Designing a nanobody against an SseB N-terminal domain protein

The target is an SseB protein N-terminal domain-containing protein from Actinomycetes.

Target sequence: MLVDPVWVRENDGEVPPIQSVLGGWLLDDGRPIRFLGNPGYVPSRPDSPSDLVDAALVLLLDGRLDARQFQLLLRESTCEIALNAYGRPLVAWSPDEVRCVVAATSAVHRRTRAAGWLPVAFRELVEHLGDDLDVLVNPGGVRSVRLVGEFVRAAALLDDREAAEVCATLRDSGVGVLTETLPIAEGRPSS

Starting nanobody, numbered sequentially along the chain: QVQLVESGGGLVQPGGSLRLSCAASGSLFEGFTVGWYRQAPGEQRESVASMFGDILINYADSVKGRFTISRDNAKNTVALQMNSLKPEDTAVYYCHATFKLKDASQQYWGQGTQVTVSS

Co-folded model of the target and the binder:
Amino acid sequence: MLVDPVWVRENDGEVPPIQSVLGGWLLDDGRPIRFLGNPGYVPSRPDSPSDLVDAALVLLLDGRLDARQFQLLLRESTCEIALNAYGRPLVAWSPDEVRCVVAATSAVHRRTRAAGWLPVAFRELVEHLGDDLDVLVNPGGVRSVRLVGEFVRAAALLDDREAAEVCATLRDSGVGVLTETLPIAEGRPSS
Amino acid sequence: QVQLVESGGGLVQPGGSLRLSCAASGSLFEGFTVGWYRQAPGEQRESVASMFGDILINYADSVKGRFTISRDNAKNTVALQMNSLKPEDTAVYYCHATFKLKDASQQYWGQGTQVTVSS
Repeated sequence: MLVDPVWVRENDGEVPPIQSVLGGWLLDDGRPIRFLGNPGYVPSRPDSPSDLVDAALVLLLDGRLDARQFQLLLRESTCEIALNAYGRPLVAWSPDEVRCVVAATSAVHRRTRAAGWLPVAFRELVEHLGDDLDVLVNPGGVRSVRLVGEFVRAAALLDDREAAEVCATLRDSGVGVLTETLPIAEGRPSS
Repeated sequence: QVQLVESGGGLVQPGGSLRLSCAASGSLFEGFTVGWYRQAPGEQRESVASMFGDILINYADSVKGRFTISRDNAKNTVALQMNSLKPEDTAVYYCHATFKLKDASQQYWGQGTQVTVSS
């Protein structure tokens, strides 16, 4: 279970409200197989993360994830990329003057003026990068970052064995990431 | 132990520029998140700019387009170029480094350098 990393516990033993939960891992025989978002998630603060990738950014920059753990969360996520008038990825300049593809991790981050937005799995994002393009994430947002293209390509290349190994390190961590087994396969489907 | 030493602070007029530098002792920056925080009197310390390795760079909204963070891994230094300074940028600026060790993060702070933007 991933809790909003900026949610503040005011009392010892206080349980995070369900609205502060970004989602959780579906387990198969103790092994995480998929992240399932919580459709009832409500940001508790203006700087609360909007989605999985935004939450992973908070954790990484706070020193609560390592690079491989962050790549795993990227691998399991989706985003939208901005398109130019020709239906190709829009190339923009980062604040530090690097050419980038523009990505929005959720609809609230579609701030860049673009002809359209293309949903992609993060693993497919590399097909839209040139040799020298980086990714500008959520421009105009409080956690806008530039991701180096080589790092993004490396995240897409994580295989299932490596992903399982990295996922196990997240379960053991407990730093800002709460893990909880949800019996979705045995539970009643939410409608 | 890592020690961080800031330099380059001072008094500057609005619209001016300063370059802060942070030197690290005894440690490689590989795998660290490094960056700059600032604290004005009576306010909480806030993040200004951060970078994770060479991989990921973040800026606070209030400084985007005006400030640029950079690092020189060979010299173990982190710099903050501050342009178009405003009176609200007046604060003590701290160099910060953190990294994850298994189940805990390690954090290191410099002593701070004063930046004053005043006419």

All structures and binding effects here are computed, and would need experiments to confirm them.

The first candidate changes the nanobody's Ile55 to Val in CDR2 and Asp103 to Glu in CDR3. The starting design has no dependable pose, so neither old residue has known contacts. In this variant, the predicted interaction is greatly strengthened, and it becomes the reference. Val55 makes a backbone-to-backbone hydrogen bond with the target's Val148 and rests against that residue and Phe151, while Glu103 reaches the target's Asp172 and Ser173. A compact hydrophobic anchor, a longer reach from CDR3, or both could be responsible.

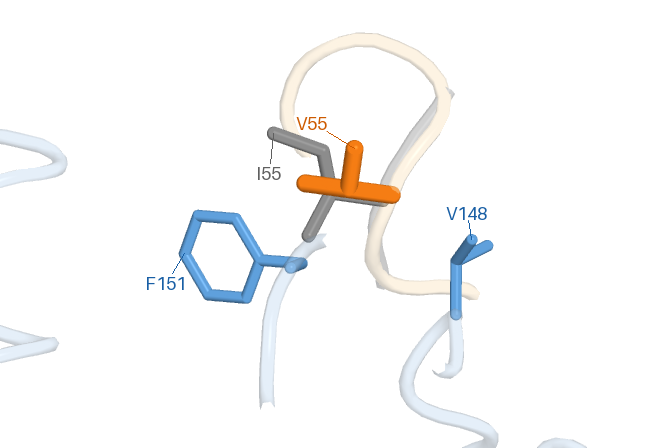
Ile55 to Val beside Val148 and Phe151, with the old side chain gray, the new one orange and target residues blue. Throughout, dashed lines are the polar contacts of just the one model drawn; only those that persist from model to model count as bonds in the text.

Next come Val55 to Trp, at that Val148 and Phe151 contact, and Phe99 to Leu in CDR3, where the ring only grazes the target's Gly63. The pair is flagged as probably looser in the model, so the reference stays. Trp55 keeps the backbone bond and spreads over the target's Leu60, Ala67, Phe70 and Phe151, but the nanobody's Phe52 leaves Ala67 for Leu61, and Leu99 makes no lasting contact. The large indole may be displacing its neighbors.

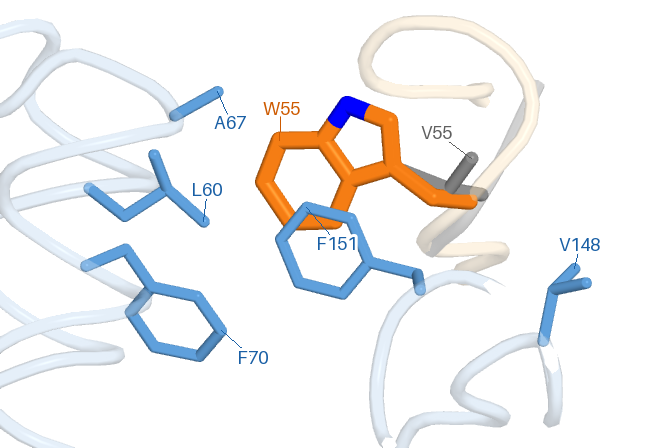
Val55 to Trp among the target's Leu60, Ala67, Phe70, Val148 and Phe151.

In CDR3, Lys100 to Ile and Glu103 to Asn replace residues that lie against the target's Arg64 and Leu65, and its Asp172 and Ser173, respectively. The computed outcome is a strongly destabilized complex, and both mutations are dropped. No reliable pose remains to explain why, though both shorten a side chain that reached the target and remove its charge.

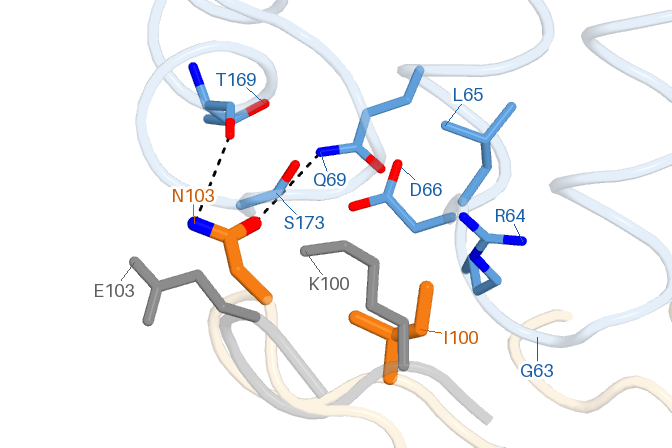
Lys100 to Ile and Glu103 to Asn near the target's Arg64, Leu65 and Ser173.

Thr33 to Ile changes a CDR1 residue touching the target's Leu61, and Ser105 to Asn changes a CDR3 residue touching its Gly63. The predicted binding verdict is worse, and the reference holds. Ile33 still meets Leu61, so the greasier side chain finds no new partner, and Asn105 drifts off the target. The nanobody's Asn58 also loses a hydrogen bond to the backbone of the target's Ser144, suggesting a small shift across the interface.

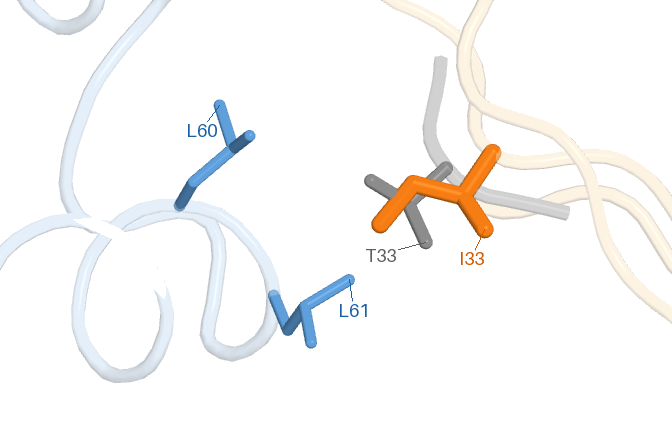
Thr33 to Ile beside the target's Leu60 and Leu61.

Back in CDR2, Phe52 to Pro is paired with Asn58 to Phe. Phe52 sits against the target's Leu60 and Ala67, while Asn58 bonds to the Ser144 backbone and touches Val145. The mutations seem to enhance predicted affinity greatly, giving a new reference. Pro52 contacts the target's helical Leu60 and Leu61, and Phe58 bridges Leu61 and the strand residue Val145. The nanobody's Val55 now reaches Ala67 and Phe70, and its Leu56 reaches Leu60. Plausibly, proline frees room and stiffens the loop while phenylalanine covers a nonpolar surface better than asparagine, but their shares can't be separated.

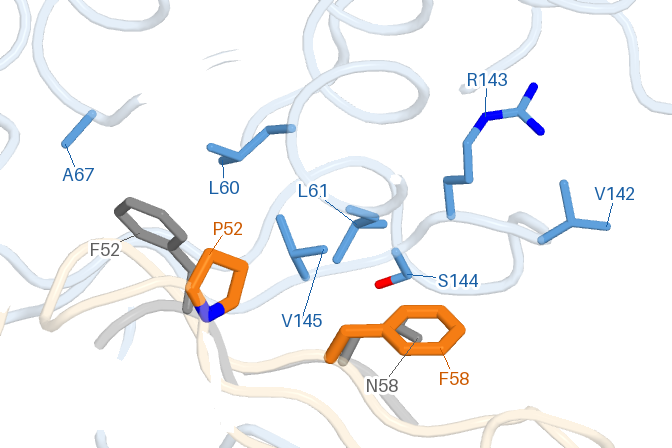
Asn58 to Phe and Phe52 to Pro with the target's Leu60, Leu61, Ala67, Ser144 and Val145.

The next candidate carries Tyr59 to Trp and Ser105 to Arg. Tyr59, in CDR2, leans on the target's Asp96 and hydrogen bonds to it, and Ser105 now bonds to the Gly63 backbone. What this does, basically, is sharply reduce predicted binding, so it is set aside. Trp59 touches the target's Pro95 and Asp96 without the hydrogen bond, which suggests the tyrosine hydroxyl is useful. Arg105 bonds to the backbone of Asp62 instead, and the nanobody's Lys100 loses contact with the target's Leu65 and Asp66.

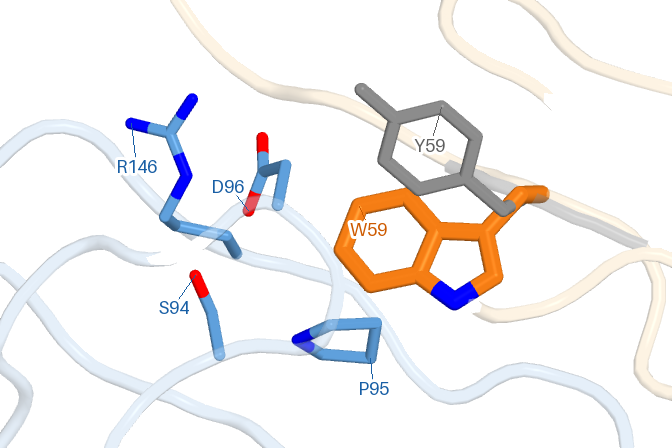
Tyr59 to Trp beside the target's Pro95 and Asp96.

Ser50 to Asn alters a CDR2 residue that just brushes the target's Leu61, and Ser105 to Glu replaces the serine bonded to Gly63. In this variant, the modelled interaction is severely weakened, and neither mutation is kept. There is no trustworthy pose to inspect. One possibility is that glutamate, unable to donate a hydrogen bond, sits poorly near the target's acidic Asp62.

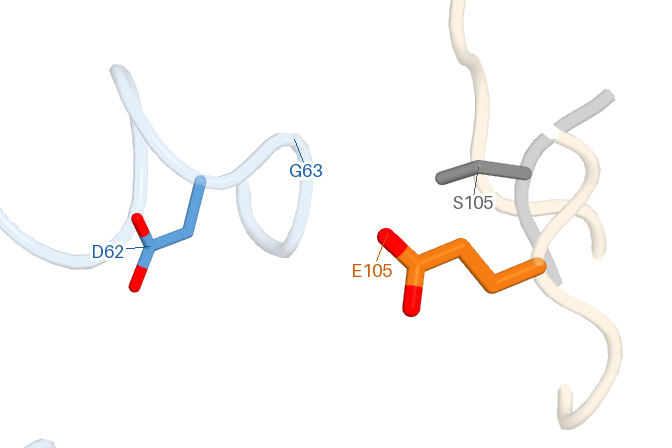
Ser105 to Glu near the target's Asp62 and Gly63.

Val55 to Gln comes with Lys100 to Tyr. Val55 nestles among the target's Ala67, Phe70 and Phe151, and Lys100 runs along its Arg64, Leu65 and Asp66. The prediction flags this candidate as probably much looser than the reference, which stays. Gln55 keeps the Val148 backbone bond and adds hydrogen bonds to Glu150 and the Phe151 backbone, but leaves Ala67 and Phe70. Tyr100 touches Arg64 and Gln69, giving up Leu65 and Asp66. The new polar bonds apparently don't repay the lost packing.

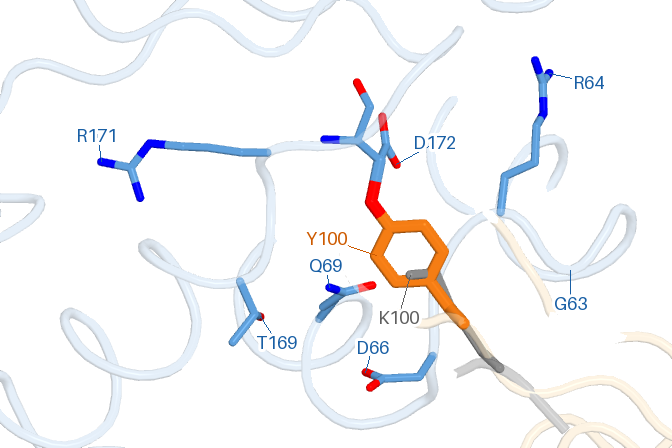
Lys100 to Tyr near the target's Arg64, Asp66 and Gln69.

Another candidate combines Lys100 to Leu, Glu103 to Gly and Ala104 to Ile, all in CDR3. Lys100 covers the target's Arg64 to Asp66, Glu103 touches its Ser173, and Ala104 has no regular partner. The expected outcome is a much less stable complex, so the reference is unchanged. Leu100 keeps Leu65 and Asp66, while Gly103 and Ile104 stay clear of the target. These modest contact losses don't readily explain so large a drop.

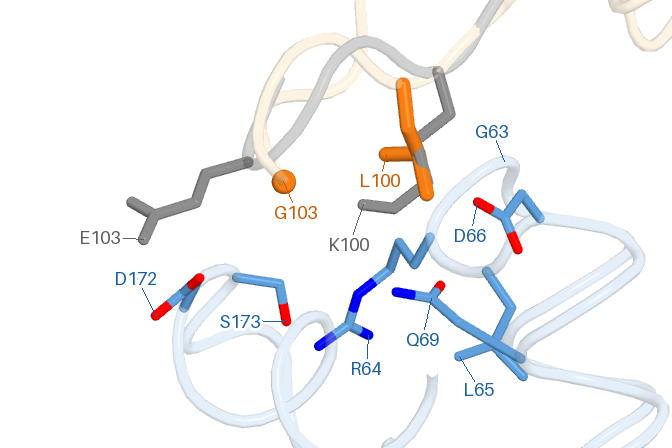
Lys100 to Leu and Glu103 to Gly with the target's Arg64, Leu65, Asp66 and Ser173.

Val55 to Gln returns, now with Ser105 to Asn, replacing the valine in the target's Ala67, Phe70 and Phe151 pocket and the serine bonded to Gly63. The computed verdict is much worse binding, and the pair is discarded. Asn105 preserves the Gly63 bond, whereas Gln55 again leaves Ala67 and Phe70. Since both glutamine candidates lose that contact and fare badly, the pocket likely prefers a nonpolar occupant.

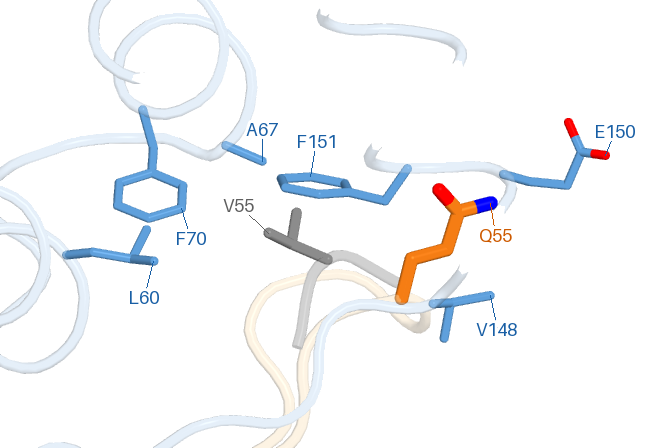
Val55 to Gln among the target's Ala67, Phe70, Val148 and Phe151.

Now Leu56 to Ala joins Lys100 to Leu and Glu103 to Gly. Leu56, in CDR2, touches the target's Leu60, Phe70, Val145 and Leu147, while Lys100 lies along Arg64 to Asp66 and Glu103 meets Ser173. The trio seems to enhance affinity in the model and becomes the reference. Ala56 retains only Val145, Leu100 holds Leu65 and Asp66, and Gly103 merely skims Ser173. Lost contacts don't explain a gain, though leucine may have been crowded at 56. The same two CDR3 mutations did badly alongside Leu56 and Ile104, so the difference lies in trimming 56, keeping Ala104, or both.

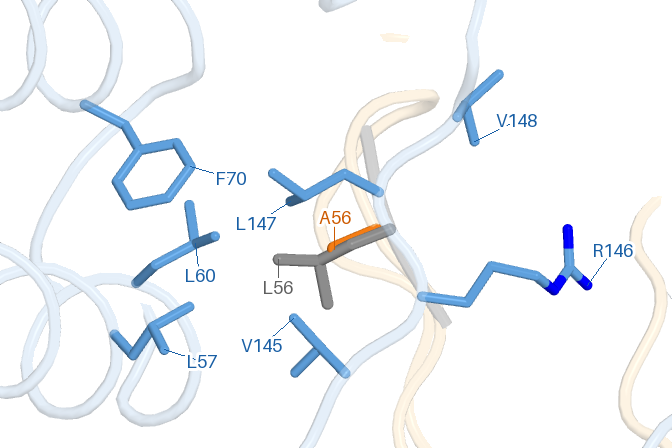
Leu56 to Ala beside the target's Leu60, Phe70, Val145 and Leu147.

Tyr59 to Lys, Leu100 to Arg and Gly103 to Ser follow, changing the residues that meet the target's Asp96, its Leu65 and Asp66, and, faintly, its Ser173. Basically, they cut predicted binding steeply, and none is retained. The model no longer settles on a pose. Putting positive charges where the target has aspartates is evidently not enough, perhaps because the ring and the leucine supply shape that flexible chains don't.

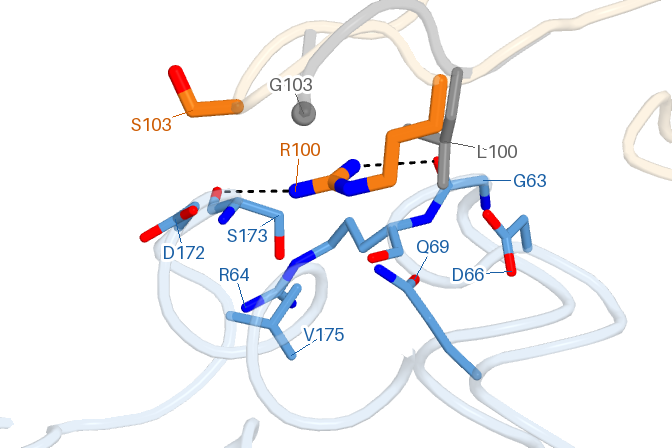
Leu100 to Arg and Gly103 to Ser near the target's Arg64, Asp66 and Ser173.

Phe32 to Leu changes a CDR1 residue with no consistent target contact, and Thr98 to Ser changes a CDR3 residue that scarcely reaches the target's Gly63. In this variant, the predicted interaction is essentially preserved, and the reference stays. Neither new residue engages the target, as fits conservative changes at the margin of the interface.

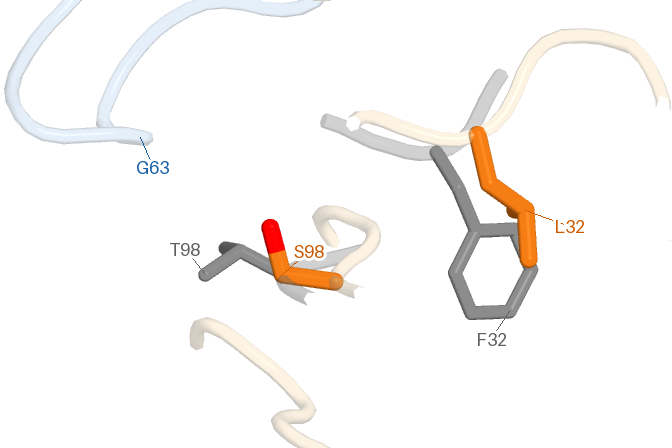
Thr98 to Ser and Phe32 to Leu, shown with the target's Gly63.

Next are Ile57 to Asn and Leu100 to Tyr. Ile57, in CDR2, pairs backbone to backbone with the target's strand residue Arg146 and also rests against it, while Leu100 sits on Leu65 and Asp66. The model flags this pair as probably far looser, and it goes no further. Without a credible pose the cause is uncertain, but asparagine favors strand geometry less than isoleucine and could loosen the pairing.

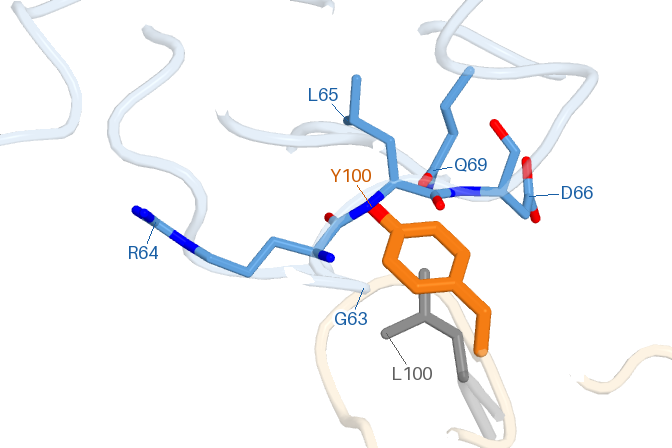
Leu100 to Tyr, laid onto the earlier design's pose, near the target's Arg64, Leu65 and Asp66.

Pro52 to Arg and Ile57 to Thr replace the proline against the target's Leu60 and Leu61 and the isoleucine against its Arg146. The computed outcome is a heavily destabilized complex, leaving the reference in place. Again no firm pose emerges. A long, charged arginine is a plausible misfit against two leucines, although threonine's smaller nonpolar surface may contribute.

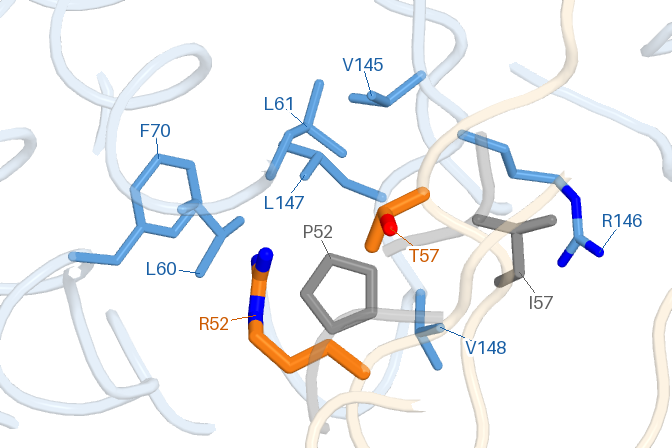
Pro52 to Arg and Ile57 to Thr, laid onto the earlier design's pose, with the target's Leu60, Leu61 and Arg146.

Tyr59 to Val and Leu100 to Arg revisit the contacts with the target's Asp96 and with its Leu65 and Asp66. The verdict on predicted binding is far worse, and both are left behind. Val59 no longer reaches the target, and Arg100 touches only Arg64, a residue of like charge. Losing two footholds at once probably accounts for the drop.

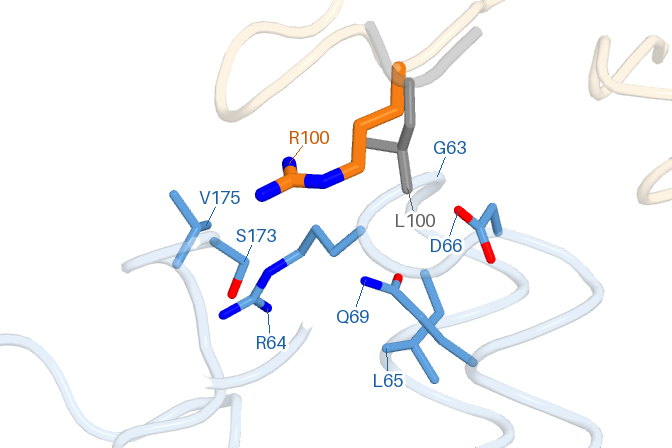
Leu100 to Arg near the target's Arg64, Leu65 and Asp66.

Leu100 to Tyr is then paired with Gly103 to Asn, changing the leucine on the target's Leu65 and Asp66 and the glycine at the edge of its Ser173. This seems to diminish modelled affinity, so the reference stands. Asn103 stays as marginal as glycine, while Tyr100 trades both of leucine's partners for Arg64. That points toward a poor fit for the ring, though glycine's flexibility could matter too.

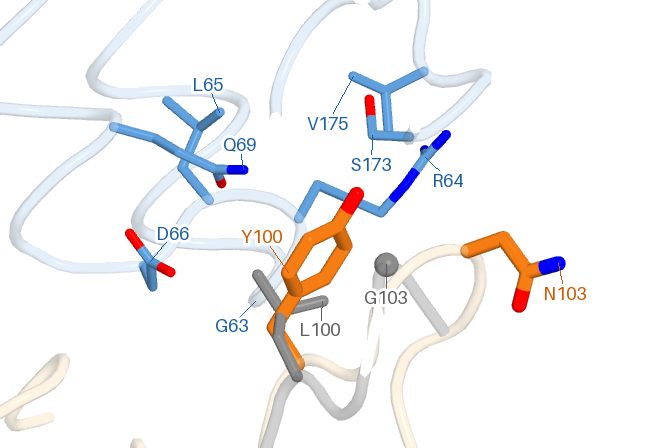
Leu100 to Tyr and Gly103 to Asn with the target's Arg64, Leu65, Asp66 and Ser173.

Phe58 to Trp enlarges the ring between the target's Leu61 and Val145, and Ser105 to Asn replaces a serine now only just reaching its Gly63. What they do, basically, is leave predicted binding about as it was, and the reference is kept. Trp58 holds both partners, adds the target's Arg143 and bonds to the Val142 backbone. Asn105 bonds to the Asp62 backbone, but the nanobody's Leu100 loses Asp66. There appears to be room for a larger aromatic at 58, though the extra contacts bring no net gain.

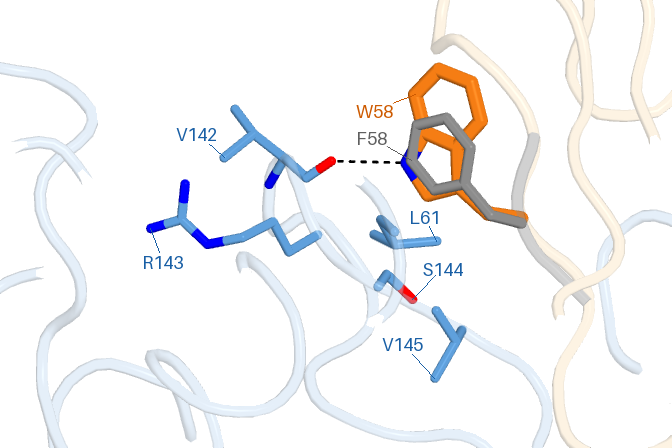
Phe58 to Trp with the target's Leu61, Val142, Arg143 and Val145.

The best design overall carries Phe52 to Pro, Ile55 to Val, Leu56 to Ala, Asn58 to Phe, Lys100 to Leu and Asp103 to Gly. It has a confidently modelled interface and is predicted to bind far better than the start.

Final sequence: QVQLVESGGGLVQPGGSLRLSCAASGSLFEGFTVGWYRQAPGEQRESVASMPGDVAIFYADSVKGRFTISRDNAKNTVALQMNSLKPEDTAVYYCHATFLLKGASQQYWGQGTQVTVSS

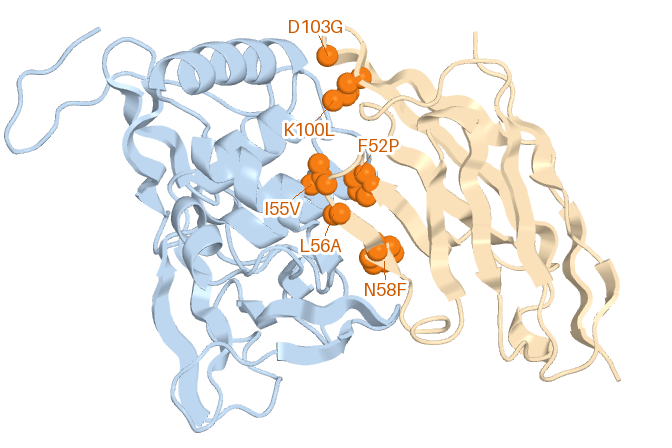
The final complex, with the target pale blue, the nanobody pale orange and side chains that differ from the start as orange spheres.

The predictions favor an interface carried mainly by CDR2, with backbone hydrogen bonds from the nanobody's positions 55 and 57 to the target's Val148 and Arg146. Around these they favor compact nonpolar residues: Pro52 against Leu60 and Leu61, Val55 against Ala67, Phe70 and Phe151, Ala56 against Val145, and Ile57 along Arg146. Position 58 suits an aromatic ring spanning Leu61 and Val145, and 59 suits a tyrosine bonding to Asp96. Outside CDR2, the nanobody's Leu100 covers the target's Leu65 and Asp66, and its framework Lys64 rests on Pro95.

They disfavor glutamine or tryptophan at 55, arginine at 52, polar residues at 57, replacing Tyr59, arginine or tyrosine at 100, and charged residues at 105. Each was tested only alongside other mutations, so the recurring patterns deserve the most trust. Above all, the predictions favor a close nonpolar fit around the backbone pairing over simply adding bulk or hydrogen bonds.